# Designing a minibinder for a Streptomyces Kre9/Knh1-like protein

The target is the yeast cell wall synthesis Kre9/Knh1-like N-terminal domain-containing protein from Streptomyces.

Target sequence: MQLGADSLLVQAPAEGEVWEAGKDHLVRWLLTGPVDPVDIHLVQREGASTVTRAVLAGGLPPHETSVRVSIPADTPAGEYLLLVTSQGLLDAYSRPFSITAA

Starting binder: RRLRVRLRIYWEGDYLIVVLFNLSRREAREFYRQLRRLFARRFGYRARRFYRRGGNYYIEFEER

Folding the sequences together gives this model.
């Protein structure tokens, strides 16, 4: 099958998971097939859109299916999503999770 | 050579939403058939709706 579907499902952080600013945390995902290298963004909803607050990783080989990322120590407490994105063709969001202040 | 499609994947409550951009109806139905099989086999998700809104196609998945 040659869909060319660069598809990825974010598994961690899970809904309601709590991360700490200034600490390392695990991002985990599943793949349906070959995916070009991905970037991971820390984002928040603002109205109908999302805004990148930090770039946590870039150019990752997605076949490893996990990575530890460092959350900037100055990240404000709040609700966040991760966006795993590849070359403008794939945008895969996590479930919402929380970050607590360092 | 694979057909490249722009995807967005996000959660709405317990539903996983996949948006397919810039496809004809025929292309979107073909992607839907293939994604339905892949998501069931790989993720354990069952497709419950497939529809068009605002020029894009949407697939709603639920956990089995």
């Amino acid at each position: 099958m040659q869909l060319g579907a660069d598809s990825l499902l974010v598994q961690a952080p899970a809904e309601g998971e709590v991360w700490e600013a200034g600490k390392d945390h695990l991002v985990r995902w599943l793949l349906t097939g070959p995916v070009d290298p991905v970037d991971i963004h820390l984002v928040q909803r603002e109205g109908a859109s999302t805004v990148t607050r930090a770039v946590l990783a870039g150019g990752l080989p997605p076949h490893e299916t996990s990575v530890r990322v460092s959350i900037p120590a100055d990240t404000p407490a709040g609700e966040y999503l991760l966006l795993v994105t590849s070359q403008g063709l794939l945008d895969a969001y996590s479930r919402p999770f929380s970050i607590t202040a360092a | 050579r694979r057909l490249r499609v722009r995807l967005r994947i996000y959660w709405e409550g317990d539903y996983l939403i996949v948006v397919l951009f810039n496809l004809s109806r025929r292309e979107a139905r073909e992607f839907y058939r293939q994604l339905r099989r892949l998501f069931a086999r790989r993720f354990g998700y069952r497709a419950r709706r497939f529809y068009r809104r605002g020029g894009n196609y949407y697939i709603e998945f639920e956990e089995r």

All structures and binding outcomes here are computed predictions, not laboratory measurements.

## The paired strand and the neighbouring helix

Would skipping the binder changes Ile9 to Met and Trp11 to Asp mean missing a better design?

Result: No, predicted binding falls sharply. In the starting binder, Ile9 pairs its backbone with target Asp91 and Tyr93, while Trp11 rests against target Leu9 and Arg95. The variant cannot be placed reliably, so its contacts offer no explanation. The starting binder remains the current lead.

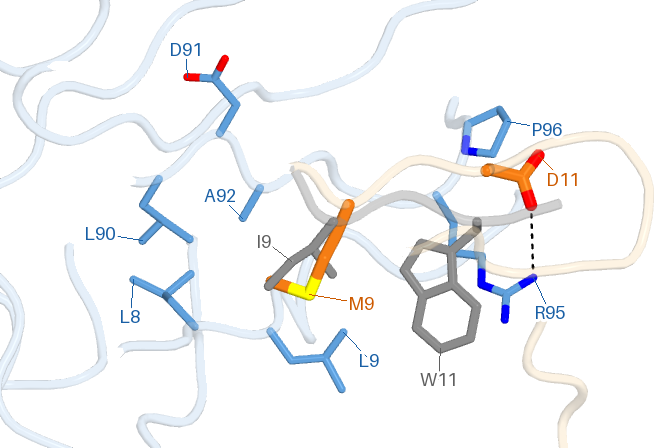
Ile9 to Met and Trp11 to Asp (old side chains gray, new orange), with target Leu9, Asp91, Ala92 and Arg95 in blue. Each close-up shows one of several predicted models, with close polar atoms joined by dashes; the text counts only contacts that most of the models share.

With Phe31 to Tyr and Leu35 to Arg, does predicted binding go down?

Result: No, it holds steady. On the binder's helix, Tyr31 still meets target Leu3, but both positions lose target Ala5, and Arg35 only grazes target Asp6 and Ser7. This patch seems to tolerate large polar side chains.

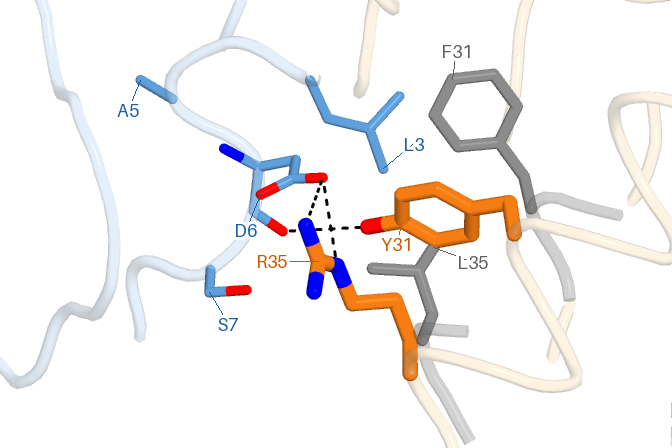
Phe31 to Tyr and Leu35 to Arg, with target Leu3, Ala5, Asp6 and Ser7.

Does the variant with Trp11 to Lys and Gln34 to Tyr gain or lose affinity?

Result: It loses a great deal of predicted affinity. No dependable bound arrangement emerges. Binder Gln34 scarcely reached the target, so removing the Trp11 ring is the likelier cause.

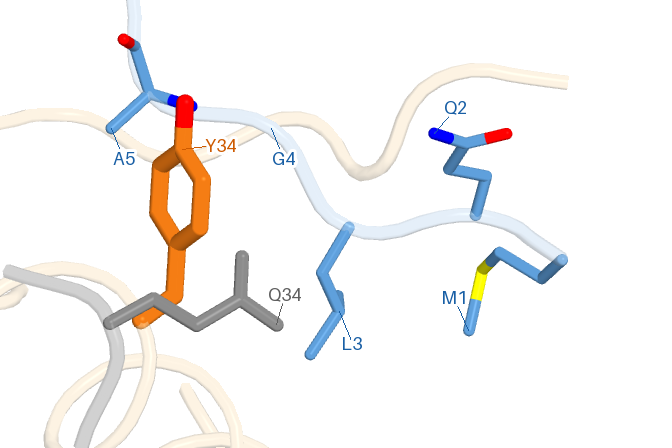
Gln34 to Tyr, with target Met1 through Ala5.

What do Val5 to Trp, Leu16 to Met, Phe31 to Ala and Leu38 to Trp do to binding?

Result: Predicted binding weakens. Binder Trp5 covers target Leu3 through Ala5, and Trp38 reaches target Thr32. However, Ala31 makes no lasting contact, and Met16 and Trp11 loosen from target Leu9. The added bulk apparently cannot offset the lost hydrophobic packing.

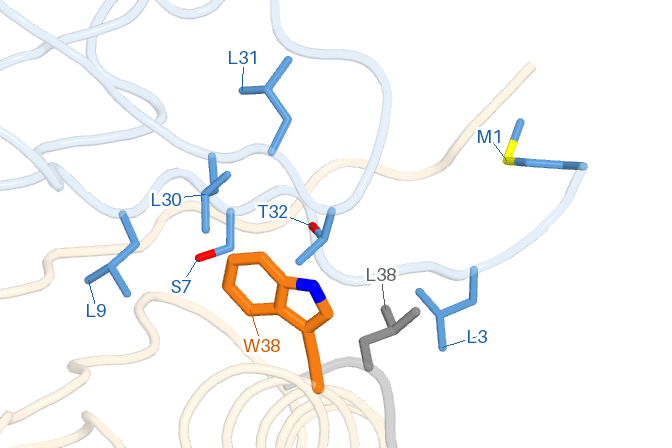
Leu38 to Trp, with target Ser7, Leu9 and Leu30 through Thr32.

Do Leu35 to Phe and Phe43 to Met enhance affinity over the current lead?

Result: No, modelled affinity is comparable. Binder Phe35 keeps target Ala5 and adds Ser7. Flexible, nonpolar Met43 retains target Leu9, Leu30 and Thr32 while losing Leu31, plausibly doing most of the ring's job.

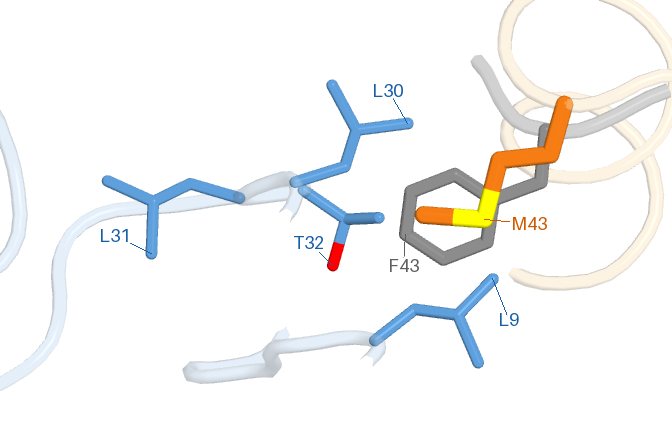
Phe43 to Met, with target Leu9 and Leu30 through Thr32.

Do Trp11 to Ser and Leu16 to Ala compromise binding?

Result: Yes, predicted binding suffers severely. Both shortened strand residues stop packing against target Leu9, despite Ser11 still touching target Arg95. A new salt bridge from binder Glu63 to that arginine seems a poor substitute for buried nonpolar surface.

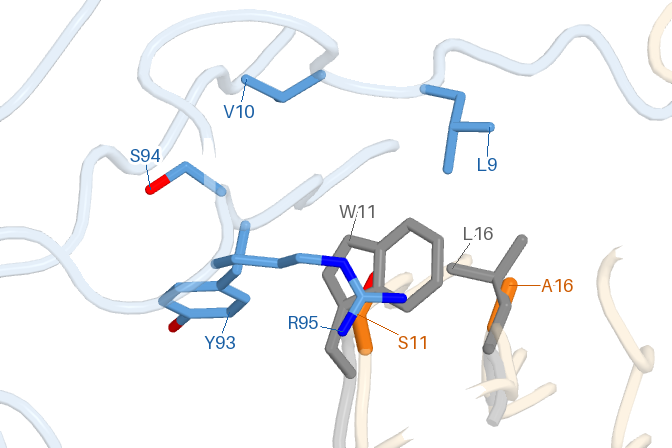
Trp11 to Ser and Leu16 to Ala, with target Leu9 and Arg95.

Would passing over Arg2 to Ser, Arg6 to Tyr, Leu7 to Ile and Phe43 to Tyr cost us a better binder?

Result: No, predicted binding is about the same. Binder Tyr6 hydrogen-bonds to target Asp91, Tyr43 bonds to target Ser7 and Thr32, and Ile7 preserves strand pairing. These gains may be balanced by reduced packing at position 43 and the loss of Arg2's salt bridge to target Asp6.

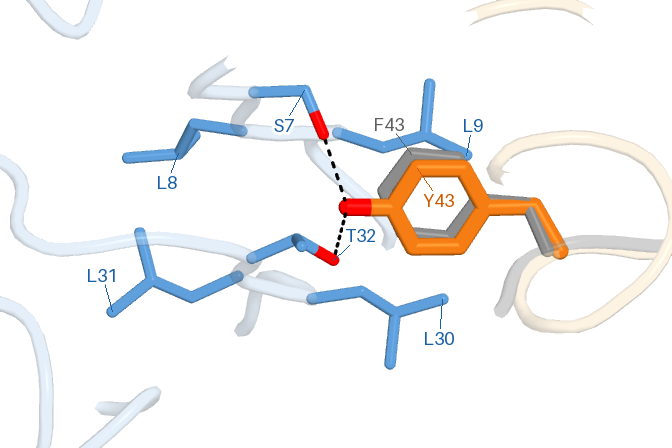
Phe43 to Tyr, with target Ser7, Leu9, Leu30 and Thr32.

## The N-terminal segments and the strand's edge

If we introduce Leu3 to Glu, Arg4 to Tyr, Leu7 to Ile and Arg8 to Trp, does binding drop?

Result: Yes, it is predicted to drop. Binder Ile7 and Trp8 add contacts with target Leu90 and Asp91 respectively, but Tyr4 gives up the salt bridge to target Asp36, and Glu3 finds no stable partner. A less positive binder segment may suit these aspartates poorly.

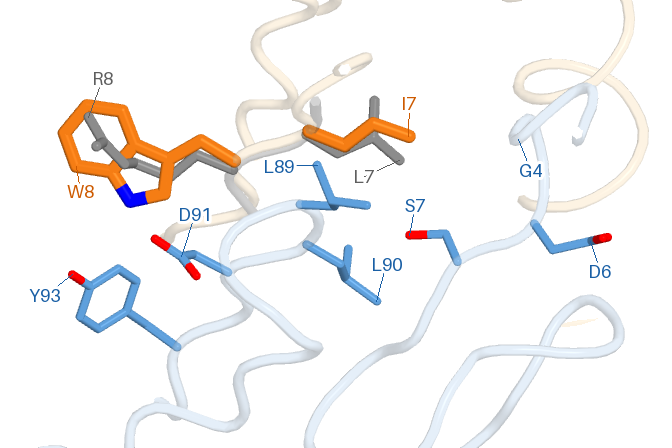
Leu7 to Ile and Arg8 to Trp, with target Leu90, Asp91 and Tyr93.

Is affinity gained or lost with Arg2 to Ile and Phe31 to Leu?

Result: Predicted affinity is gained, and this variant becomes the current lead. Binder Ile2 trades the salt bridge with target Asp6 for contact with Gly4, while Leu31 lies against target Gly4 and Ala5. Binder Gln34 also bonds to target Leu3's backbone, and Asp14 forms a salt bridge with target Arg95. The target's N-terminus may fit more snugly, though neither change is isolated.

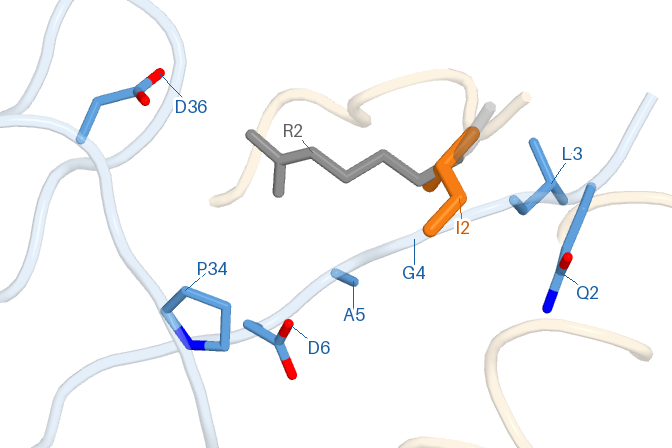
Arg2 to Ile, with target Gln2 through Asp6.

What consequence do Leu7 to Gln and Trp11 to Tyr have for binding?

Result: Predicted binding strengthens, and both changes join the current lead. Binder Gln7 keeps the strand pairing and adds hydrogen bonds to target Ser7 and the Asp6 backbone. Tyr11 lies against target Leu9, Ser94 and Arg95 and bonds to the Val10 backbone. The amide and hydroxyl probably satisfy polar groups that the old side chains could not.

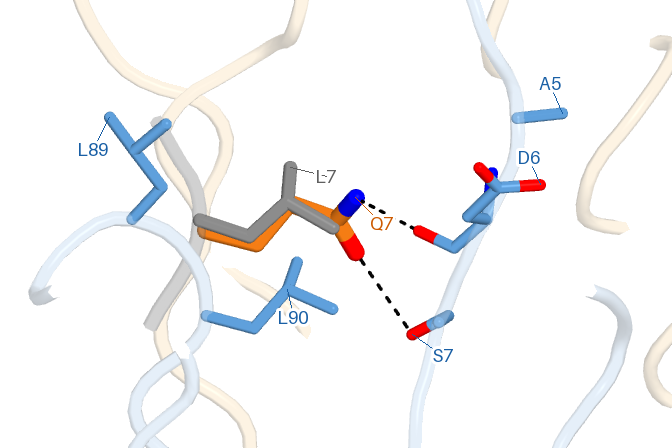
Leu7 to Gln, with target Asp6, Ser7, Leu89 and Leu90.

Does the variant with Leu3 to Val and Leu31 to Phe show enhanced affinity?

Result: No, computed affinity is comparable. Binder Val3 loses the backbone bonds to target Gln2 and Gly4, and Phe31 keeps target Ala5 but not Leu3. The contacts do not explain why these losses cost so little.

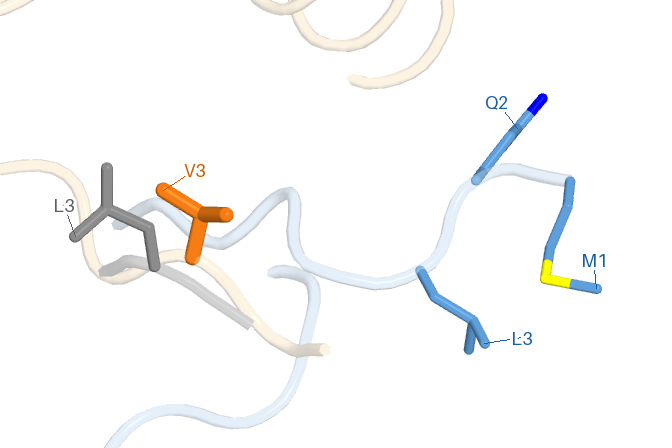
Binder Leu3 to Val, with target Met1, Gln2 and Leu3.

## The helix face and surrounding loops

Is binding compromised by Arg1 to His, Asp14 to Pro, Gln34 to Lys and Leu38 to Val?

Result: No, predicted binding strengthens, and all four enter the current lead. Binder Lys34 adds a hydrogen bond to target Leu3's backbone, while His1 and Val38 retain target Gln2 and Thr32 respectively. Binder Ile9 replaces Tyr11 against target Leu9. Pro14 has no regular partner but might stiffen its loop. No single change can take the credit.

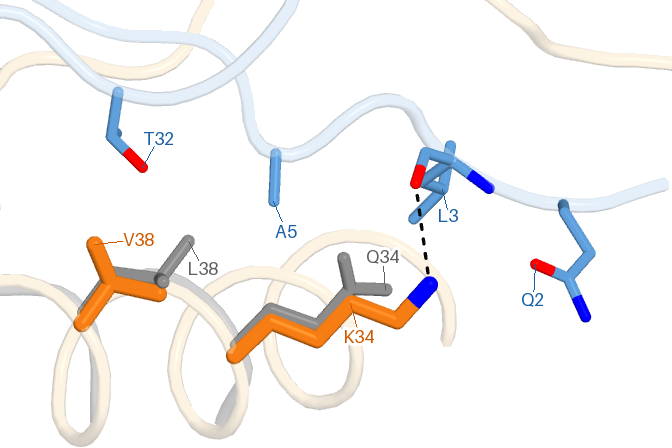
Gln34 to Lys and Leu38 to Val, with target Leu3, Ala5 and Thr32.

Would leaving out Glu27 to Gly and Tyr45 to Leu mean overlooking a better binder?

Result: No, expected binding is similar. Binder Gly27 only brushes target Leu3, and Leu45 loses both close packing with target Leu9 and the hydrogen bond to Arg95. Those contacts appear dispensable.

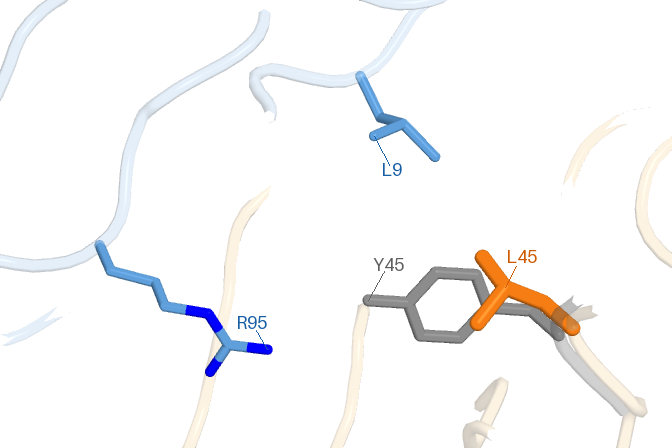
Tyr45 to Leu, with target Leu9 and Arg95.

Does binding fall with Gly13 to Ala and Asn56 to Tyr?

Result: No, it is predicted to hold steady. Neither binder position, one in a loop and one in the fourth strand, consistently touches the target before or after, which probably explains the tolerance.

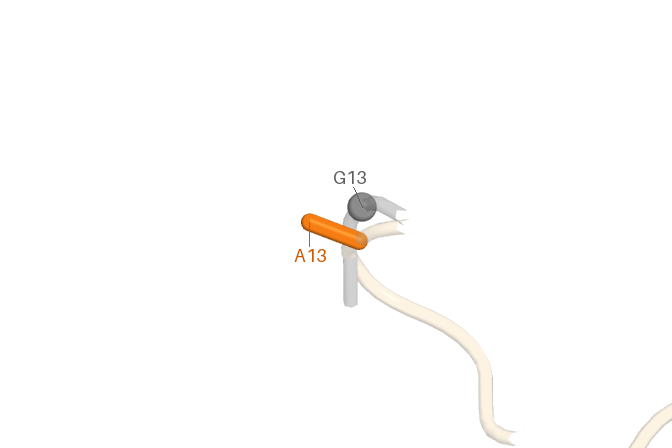
Gly13 to Ala, with no target residue near enough to draw.

Do Arg8 to Phe and Phe39 to Gln raise or lower affinity?

Result: They lower modelled affinity. Binder position 8 shifts from target Tyr93 to Asp91, setting a nonpolar ring beside a charge. On the helix, Gln39 replaces packing against target Ser7 with a hydrogen bond, while binder Gln7 loses its own bond to that serine. Either change could be responsible.

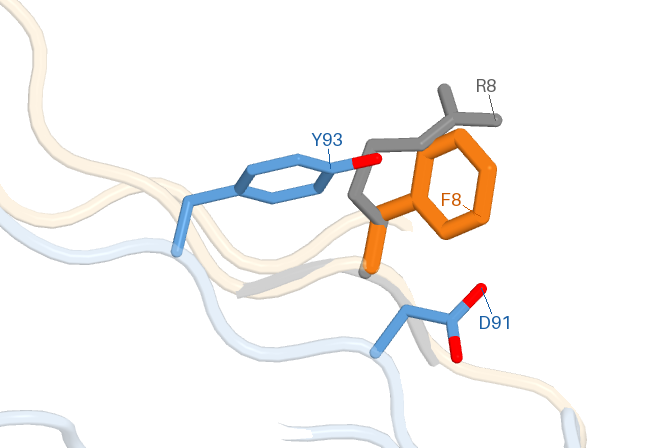
Arg8 to Phe, with target Asp91 and Tyr93.

How do Arg6 to Pro and Phe39 to Val affect binding?

Result: Predicted binding becomes weaker. Binder Pro6 still meets target Leu89, but the shorter Val39 no longer reaches target Ser7. Losing the ring is a plausible cause, although proline could also strain the approach to the paired strand.

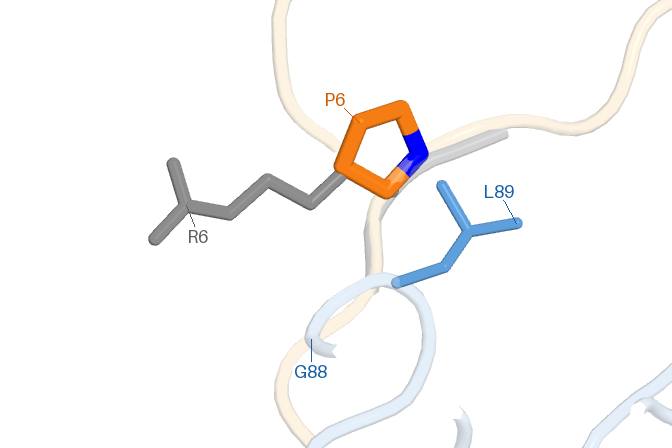
Arg6 to Pro, with target Gly88 and Leu89.

Do Lys34 to Leu and Arg36 to Ala improve on the current lead's affinity?

Result: No, predicted affinity is comparable. Binder Leu34 keeps target Ala5 but cannot bond to the Leu3 backbone, suggesting that this bond is optional. Binder position 36 has no lasting contact either way.

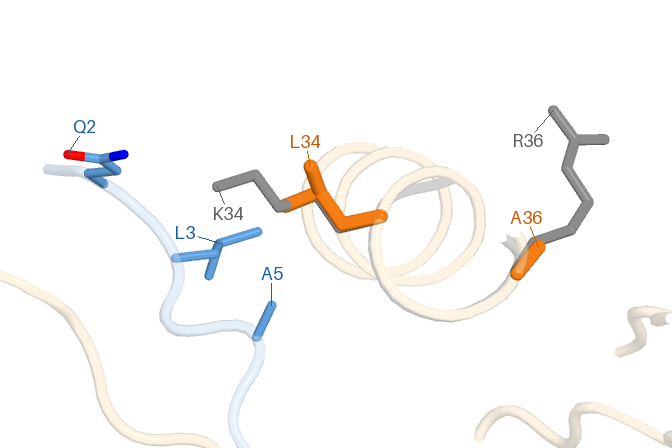
Lys34 to Leu and Arg36 to Ala, with target Gln2, Leu3 and Ala5.

Do Arg6 to Lys and Leu35 to Ala impair binding?

Result: Yes, computed binding is impaired. Binder Lys6 stays against target Leu89, but Ala35 hardly reaches target Ala5, and Lys34 loses that contact too. Since Arg35 was tolerated earlier without it, side-chain bulk may matter more than the contact itself, though Lys6 could contribute.

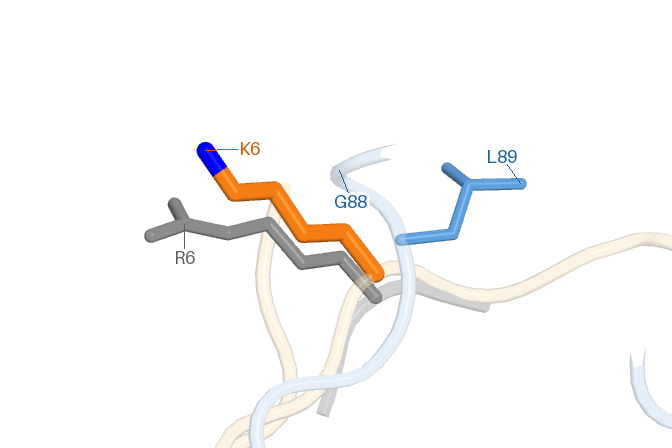
Arg6 to Lys, with target Gly88 and Leu89.

## The whole interface

The best design carries Arg1 to His, Arg2 to Ile, Leu7 to Gln, Trp11 to Tyr, Asp14 to Pro, Phe31 to Leu, Gln34 to Lys and Leu38 to Val. Its interface is confidently modelled, and its predicted binding is far better than the starting binder's.

Final binder: HILRVRQRIYYEGPYLIVVLFNLSRREARELYRKLRRVFARRFGYRARRFYRRGGNYYIEFEER

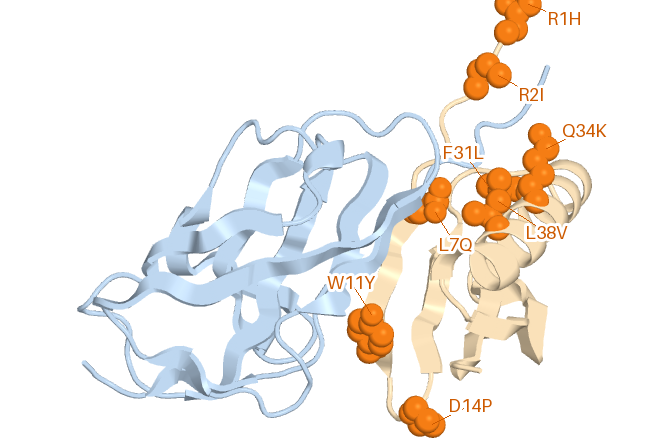
The final complex, with the target pale blue, the binder pale orange and side chains that differ from the start as orange spheres.

The predictions favor a binder strand whose positions 7 and 9 pair with the backbone of target Leu89, Asp91 and Tyr93. Because changes came in groups, side-chain preferences are inferences: a hydrogen-bonding glutamine at 7, an aromatic ring at 11, and large, mostly nonpolar residues at 16 and 43 around target Leu9. Along the helix, they favor leucine or an aromatic at 31, a sizeable residue at 35 near target Ala5, and phenylalanine at 39 against target Ser7.

They also favor keeping the binder's arginines at 4 and 8 and avoiding alanine at 16, 31 and 35. Above all, they argue against removing the ring at 11, a change shared by every severe predicted loss.